# Designing a minibinder against trigger factor from Candidatus Moranbacteria

Target, trigger factor (possibly one domain of it): MTAQNTILKQTIIEELGLTDLPEEQKAKVLVDLLELVLKRLYIETMDKLTQEDQQELMKMLEEKTESDQVEKFLREKIIDYEEFVKNVVSDLKDELKEDIASFGNVDEAAKS
Starting binder, a 64-residue minibinder: SDEFEEEFREELPEVIKELMESESEEEAERVVEKLFELMKSSDSKPYSFAGKRVLREVLELLLS

Structure prediction before any mutation:
């Protein structure tokens, strides 16, 4: 959580209580998390756009428009786009922590 | 159920593991570039819409 590092670390793995997993399993969990974040970000991005802008974005993606151009488009249409991205990730992390905490309580009751 | 292509699912864990094992900013950046290229080759719109800068920020937020 507090480790400031320009090299990516496994902080969300620790926040979810999964530190004891083998490294390959941690990597698979991170892939699942990345996929979930990107799906959420895509949906939330569409939700921020007008119908016309949604159609334009879909067209740009189908045409394989360069990512710099897509990002420029999104920054023009979504105020404080970088903060929006941070909020989507943060909200998802909070939801996952709540889900894991709920599951962990069931596990503890079963053991005791 | 939003299943992704099997090839995409199999290659990503290896790239993510390489990212987790990176020891320098330069190595991490090369791995992020590799990840970005895999995602751009996907026909799935959720994975292809994110640019490299957004992908890096998402990964940093997940792992910081």
């Amino acid at each position: 959580m507090t480790a400031q590092n320009t090299i990516l670390k496994q902080t969300i793995i620790e926040e979810l209580g999964l530190t004891d997993l083998p490294e390959e399993q941690k990597a698979k969990v991170l892939v699942d998390l990345l996929e979930l974040v990107l799906k959420r970000l895509y949906i939330e991005t569409m939700d921020k756009l007008t119908q016309e802008d949604q159609q334009e974005l879909m067209k740009m993606l189908e045409e394989k428009t360069e990512s710099d151009q897509v990002e420029k488009f999104l920054r023009e249409k979504i105020i404080d786009y970088e903060e929006f991205v941070k909020n989507v990730v943060s909200d998802l992390k909070d939801e996952l922590k709540e889900d894991i905490a709920s599951f962990g309580n069931v596990d503890e009751a079963a053991k005791s | 159920s939003d299943e992704f292509e099997e090839e995409f699912r199999e290659e990503l864990p290896e790239v993510i593991k390489e990212l987790m094992e990176s020891e320098s900013e330069e190595e991490a950046e090369r791995v992020v570039e590799k990840l970005f290229e895999l995602m751009k080759s996907s026909d799935s719109k959720p994975y292809s819409f994110a640019g490299k800068r957004v992908l890096r920020e998402v990964l940093e937020l997940l792992l910081s």

Every structure here is a computed model, and every change in binding is a prediction, not a measurement.

1. Against the target, the V32I mutant is predicted to perform on a par with the baseline, which is the starting design until a mutant predicted to be better replaces it. Binder residue Val32 sits in helix 2 and has no steady contact with the target, and neither does Ile32. The swap adds a little greasy bulk where nothing on the target is positioned to use it, which probably explains the flat result.

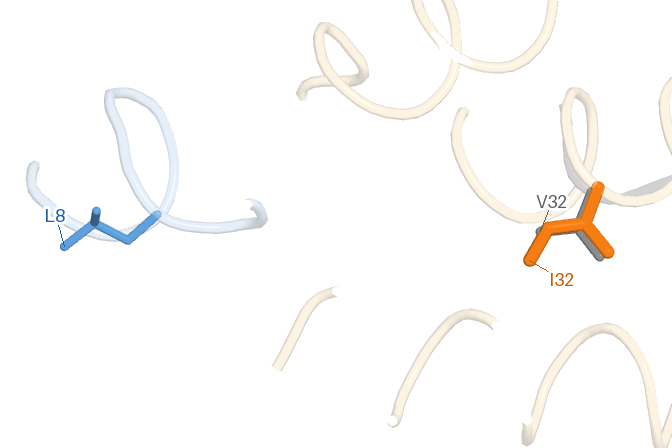
Close-up of V32I, with the old side chain in gray, the new one in orange and the target's Leu8 in blue. Dashes in these pictures mark polar contacts in a single prediction; the discussion ignores those that don't recur across predictions.

2. Swap in K17I and the binder ends up, by prediction, binding just like the baseline. Lys17, in helix 1, forms a salt bridge with the target's Glu24. Ile17 gives up that charge pairing but lies against Glu23, Glu24 and Ala27. The likely reading is a trade: lost electrostatics on one side, added nonpolar contact on the other. K17I is not carried forward.

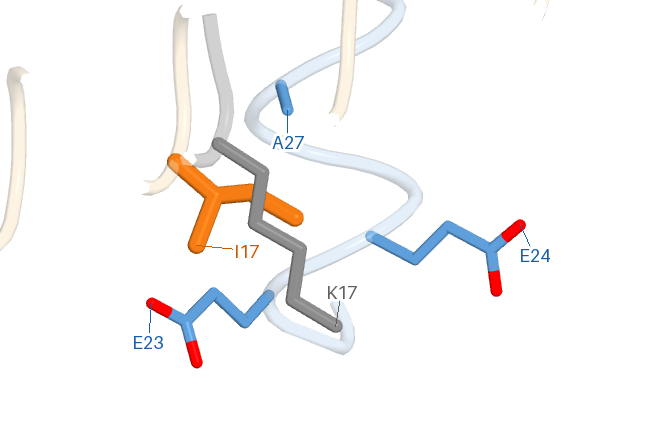
Close-up of K17I beside the target's Glu23, Glu24 and Ala27.

3. Assessed L12R + K40P; the binder is predicted to underperform the baseline. Leu12, in helix 1, rests against the target's Val31. Arg12 keeps that contact and adds a salt bridge with Glu35, yet the mutant still loses ground. Lys40, in helix 2, has no steady target contact before or after its change to proline. Proline fits poorly inside a helix, so K40P may be costing the fold something, but the two swaps came together and the blame can't be divided.

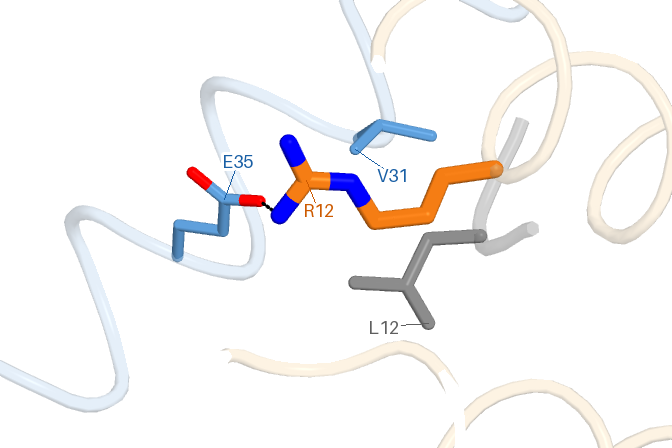
Close-up of L12R beside the target's Val31 and Glu35.

4. Against the target, the R53H mutant is predicted to perform on a par with the baseline. Arg53, in helix 4, forms salt bridges with the target's Glu71 and Glu82, while sitting uncomfortably near the like-charged Arg75. His53 rests against Glu71 and hydrogen-bonds to Arg75 and Glu82. Histidine is polar enough to keep this charged patch engaged, which may be why losing the salt bridges costs nothing visible.

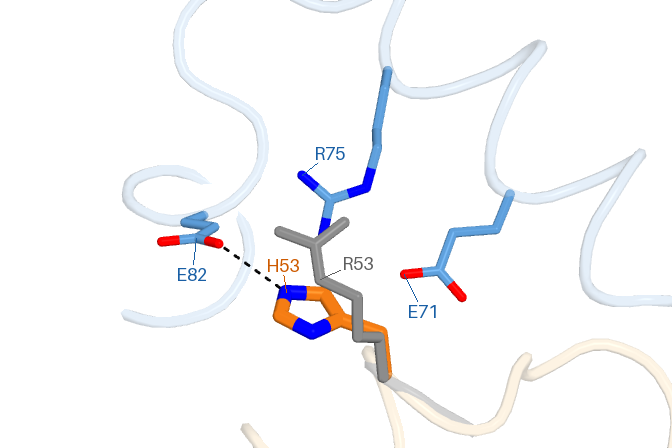
Close-up of R53H beside the target's Glu71, Arg75 and Glu82.

5. Swap in Y47M and the binder ends up, by prediction, binding just like the baseline. Tyr47, in helix 3, lies against the target's Glu35 and Leu38, and Met47 covers the same two residues. Elsewhere, the binder's Lys45 picks up a contact with Met58. Both side chains are large and can make nonpolar contact, so the aromatic ring appears dispensable here.

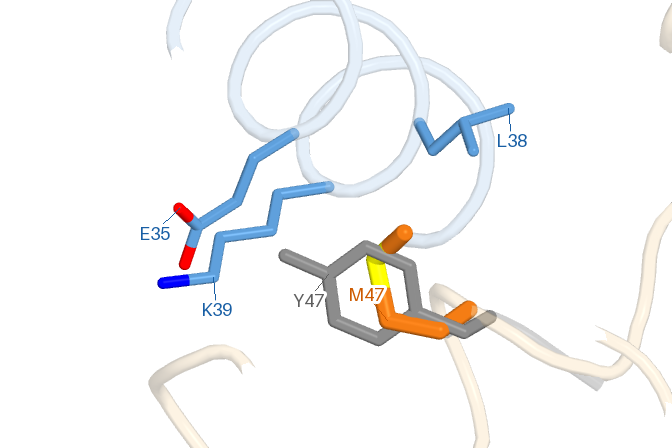
Close-up of Y47M beside the target's Glu35, Leu38 and Lys39.

6. Assessed F4L; the binder is predicted to perform like the baseline. Phe4 lies near the start of helix 1 and makes no steady contact with the target; Leu4 makes none either. One greasy side chain replaces another away from the interface, so an unchanged prediction is unsurprising.

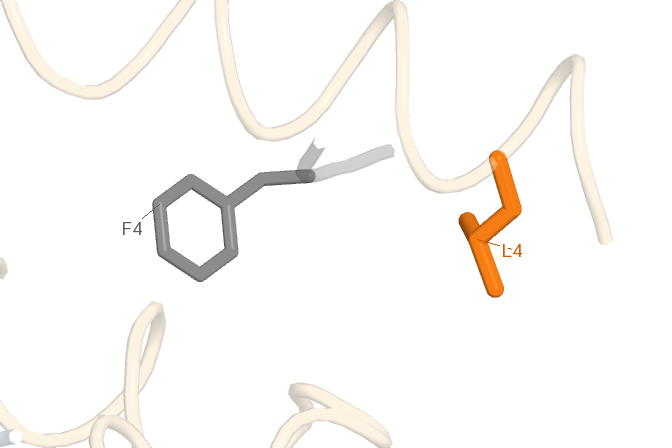
Close-up of F4L, with the old binder laid onto the new pose and no target residue close enough to be drawn.

7. Against the target, the M20F mutant is predicted to perform on a par with the baseline. Met20, in helix 1, lies against the target's Gln10, Ala27 and Leu30. Phe20 holds all three and reaches Glu23 and Lys26 as well. Nearby, the binder's Lys17 gains contact with Ala27, and Leu62 gains contact with Leu30. The contacts alone don't explain why this wider coverage brings no predicted gain.

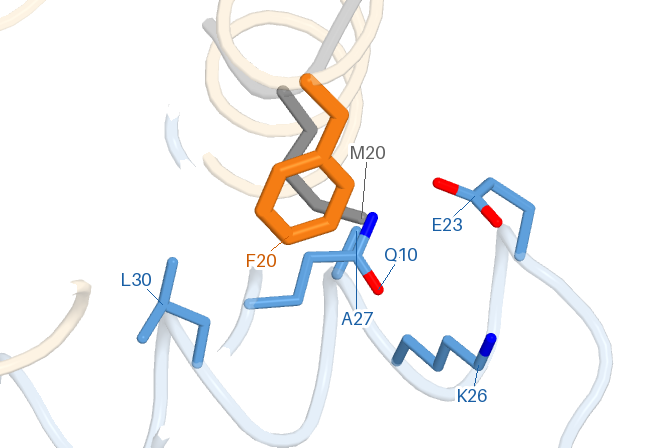
Close-up of M20F beside the target's Gln10, Glu23, Lys26, Ala27 and Leu30.

8. Swap in E25P and the binder ends up, by prediction, binding just like the baseline. Glu25, in helix 2, only grazes the target's Ile7, and Pro25 has no steady contact at all. Lys45 of the binder gains contact with Met58. So little rests on position 25 that losing its side chain's charge probably matters little.

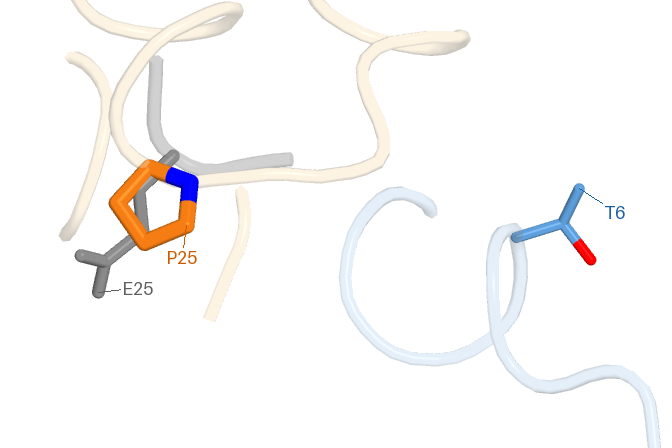
Close-up of E25P beside the target's Thr6.

9. Assessed F36M + L61V; the binder is predicted to underperform the baseline. Phe36, in helix 2, makes only a faint contact with the target's Ser67, and Met36 does no more. Leu61, in helix 4, lies against Lys86 and Val89, while its backbone hydrogen-bonds to Lys93. Val61 keeps Val89 and the backbone bond, but exchanges Lys86 for Lys93. Valine's smaller side chain may fill this spot less well, though F36M could share the cost.

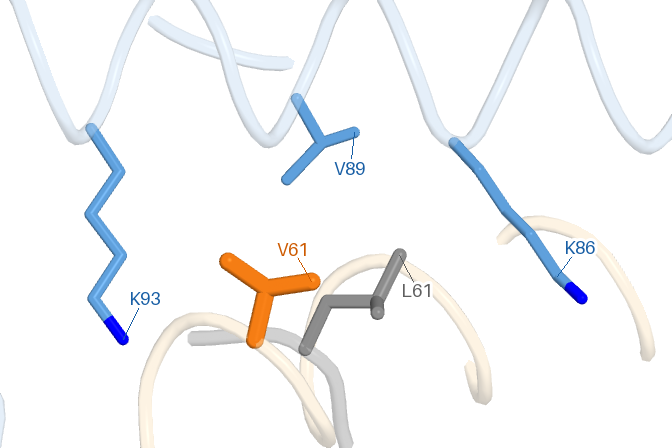
Close-up of L61V beside the target's Lys86, Val89 and Lys93.

10. Against the target, the Y47K + F49K mutant is predicted to perform far worse than the baseline. Both residues sit in helix 3. Tyr47 covers the target's Glu35 and Leu38, while Phe49 lies among Leu41, Tyr42, Leu61 and Leu74. With two lysines, the model can't place either residue reliably. The probable cause is charge introduced into a largely nonpolar surface, but which lysine does more harm is not separated.

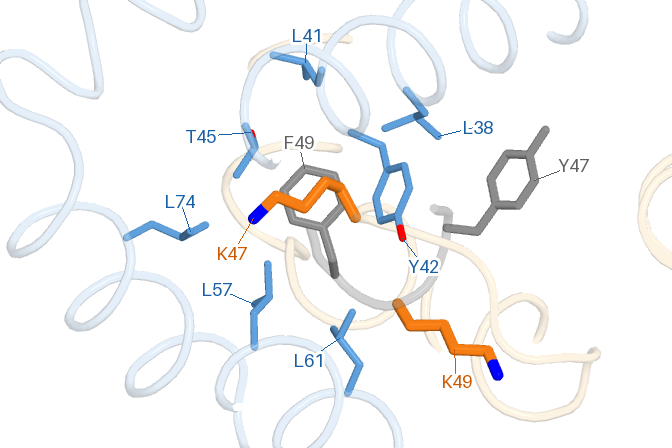
Close-up of Y47K + F49K beside the target's Leu38, Leu41, Tyr42, Thr45, Leu57, Leu61 and Leu74.

11. Swap in F49I + V54S and the binder ends up, by prediction, a stronger binder. Ile49 keeps all of Phe49's contacts, with Leu41, Tyr42, Leu61 and Leu74, and adds Val70. In helix 4, Val54 only brushes the target's Leu41, Glu71 and Tyr81, whereas Ser54 hydrogen-bonds to Glu71. The backbones of Ala50 and Gly51 also gain hydrogen bonds, to Ser67 and Glu71. Phe36 now reaches Asp68, while Pro46 loses Lys39. A polar serine plausibly suits Glu71 better than valine does, but the gain belongs to the pair. Both swaps carry forward into a new baseline.

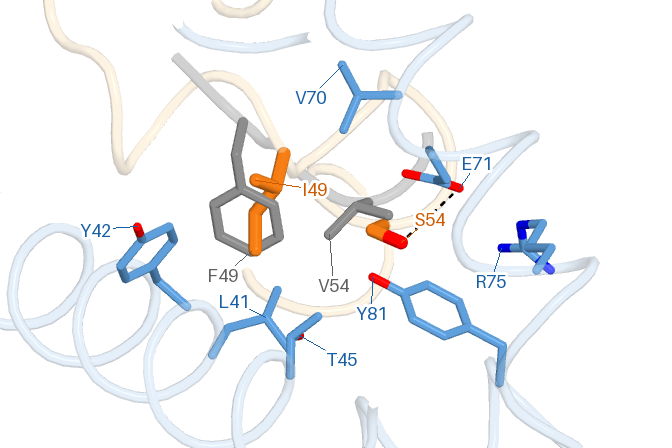
Close-up of F49I + V54S beside the target's Leu41, Tyr42, Thr45, Val70, Glu71, Arg75 and Tyr81.

12. Assessed L12I; the binder is predicted to underperform the new baseline. Leu12 and Ile12 both rest against the target's Val31, and the binder's Leu62 even gains Val89. The contacts don't account for the loss. Leucine and isoleucine differ in shape, not polarity, so the fit around position 12 may be sensitive to where the bulk sits.

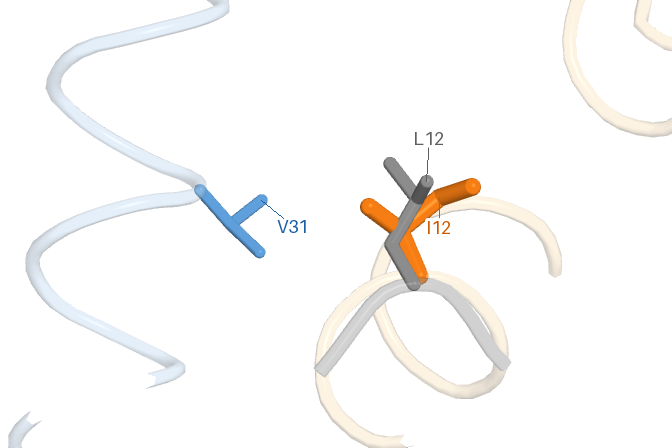
Close-up of L12I beside the target's Val31.

13. Against the target, the L35E mutant is predicted to perform far worse than the baseline. Leu35, in helix 2, has only a marginal contact with the target's Leu34, yet with Glu35 in its place the model can't settle the residue reliably. A charged side chain is a poor substitute in greasy surroundings, which is the likeliest reason for so large a drop from so small a contact.

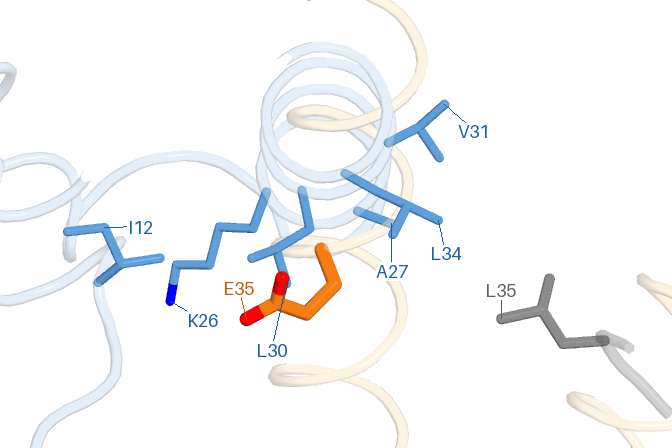
Close-up of L35E, with the mutant laid onto the earlier design's pose, beside the target's Ile12, Lys26, Ala27, Leu30, Val31 and Leu34.

14. Swap in R53K and the binder ends up, by prediction, binding just like the baseline. In this baseline Arg53 pairs with the target's Glu82 and lies against Arg75, a like charge. Lys53 keeps the salt bridge and the awkward neighbor but loses the packing. Elsewhere, Lys45 gains Leu61 and Pro46 regains Lys39. Retaining the positive charge opposite Glu82 probably keeps the prediction level.

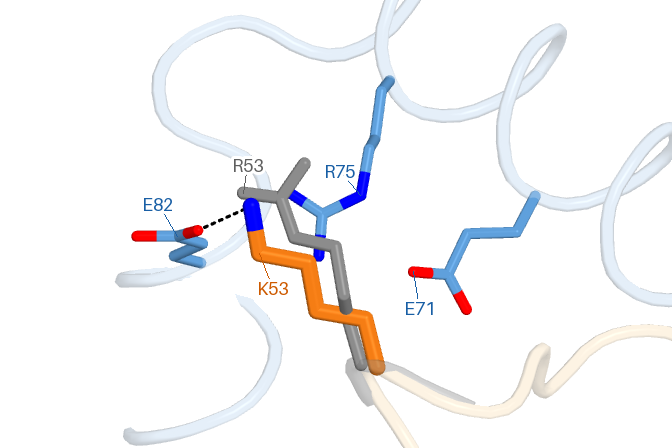
Close-up of R53K beside the target's Glu71, Arg75 and Glu82.

15. Assessed Y47F; the binder is predicted to perform like the baseline. Tyr47 now lies against the target's Leu38 and Lys39; Phe47 keeps Leu38 and takes Glu35 in place of Lys39. Lys40 gains a salt bridge with Glu66, and Pro46 a contact with Lys39. Removing the hydroxyl appears to cost nothing, so the ring's nonpolar surface likely matters more.

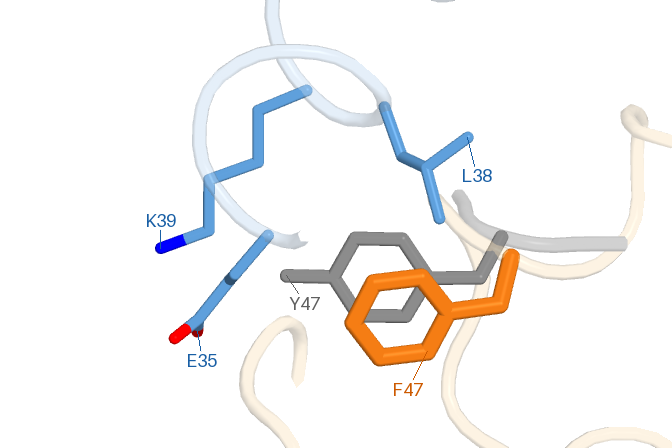
Close-up of Y47F beside the target's Glu35, Leu38 and Lys39.

16. Against the target, the M20F + S22M mutant is predicted to perform far worse than the baseline. Phe20 keeps Lys26 and Leu30 but trades Ala27 for Ile13. Ser22, in a loop, goes from a faint contact with Ile7 to nothing steady. The whole pose shifts, and Leu12 and Pro13 lose their contacts with the target. M20F alone looked neutral in the starting design, so suspicion falls on S22M or the combination, though the baseline has also changed since.

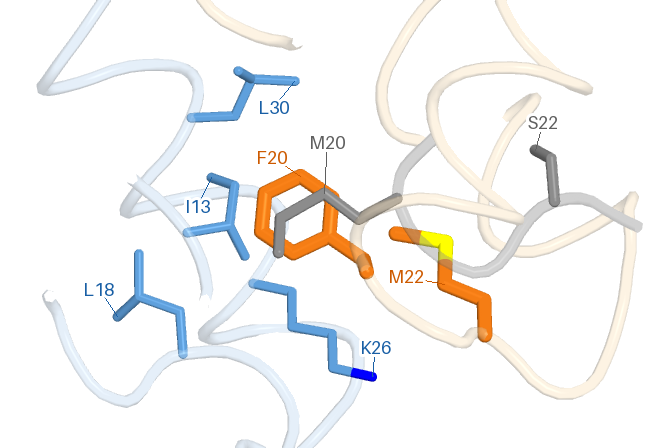
Close-up of M20F + S22M, with the old binder laid onto the new pose, beside the target's Ile13, Leu18, Lys26 and Leu30.

17. Swap in P13A and the binder ends up, by prediction, a stronger binder. Pro13, in helix 1, lies against the target's Lys28 and Val31; Ala13 keeps only Lys28. Ile49 also loses Leu74, while Lys45 gains Tyr42 and Leu61, and Pro46 gains Leu38. The local contacts shrink, so they don't explain the gain; alanine's better fit within a helix may. P13A joins F49I + V54S in the baseline.

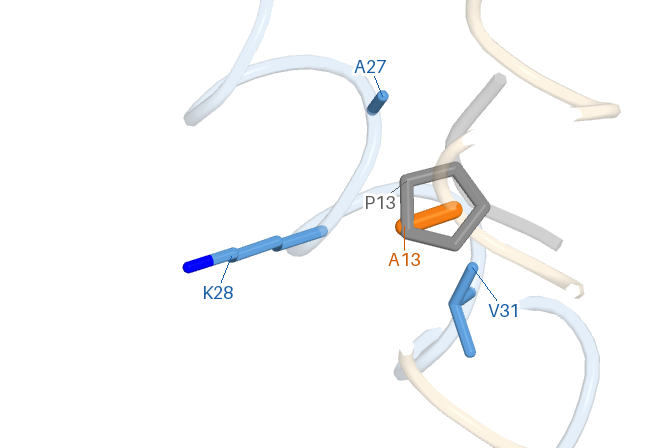
Close-up of P13A beside the target's Ala27, Lys28 and Val31.

18. Assessed K45P + L61R; the binder is predicted to perform like the baseline. Pro45, in helix 3, only skims the target's Tyr42 and Leu61, which Lys45 holds more firmly. Arg61 retains Leu61's contacts with Lys86 and Val89 and the backbone bond to Lys93, but brings its charge near that of Lys86. Ile49 regains Leu74 and loses Leu61 and Val70. Arginine's long side chain can still offer nonpolar contact, which may offset the repulsion.

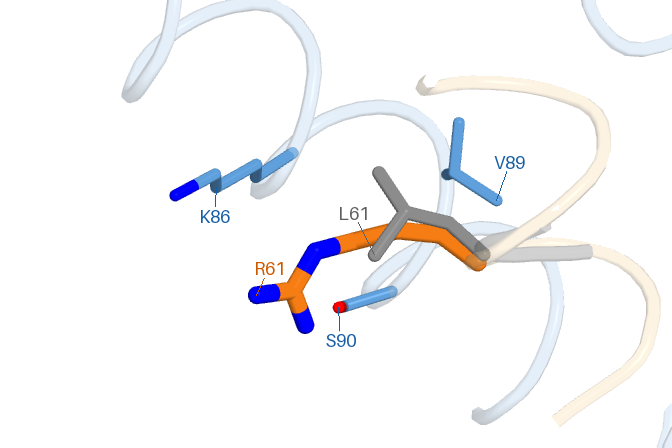
Close-up of L61R beside the target's Lys86, Val89 and Ser90.

The overall best is therefore the starting design with P13A, F49I and V54S, predicted to be a far stronger binder than the start: SDEFEEEFREELAEVIKELMESESEEEAERVVEKLFELMKSSDSKPYSIAGKRSLREVLELLLS

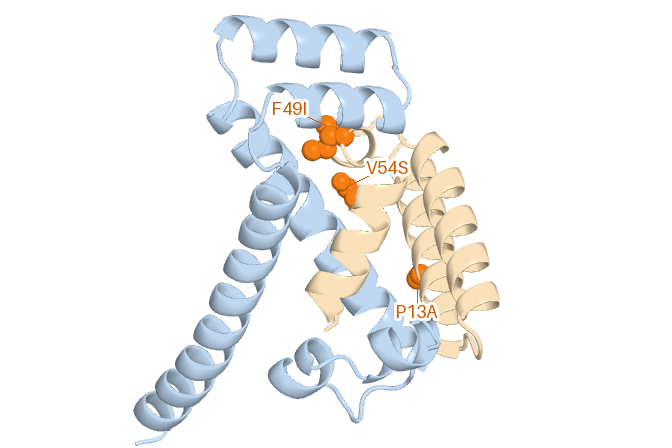
The whole final complex, with the target in pale blue, the binder in pale orange and the side chains that differ from the start as orange spheres.

**What this target wants from a binder**

The predictions favor a greasy core with charged and polar contacts around it. Position 49 needs a nonpolar side chain among Leu41, Tyr42, Leu61 and Val70; isoleucine is in the best design, though its benefit was never separated from V54S. Position 47 accepts tyrosine, phenylalanine or methionine. Leucine is the safest choice at 12, and a nonpolar residue is needed at 35 even though it hardly meets the target.

Position 53 does well with a side chain that can engage Glu82: arginine, lysine and histidine all hold level. Serine at 54 offers Glu71 a polar partner, and alanine at 13 is favored over proline. Arg9, facing Asp32 and Glu35, and Asp43, facing Lys64, look worth keeping, though neither was tested.

Avoid glutamate at 35 and paired lysines at 47 and 49. Treat S22M with M20F, and L61V with F36M, as cautions, since their costs were not separated.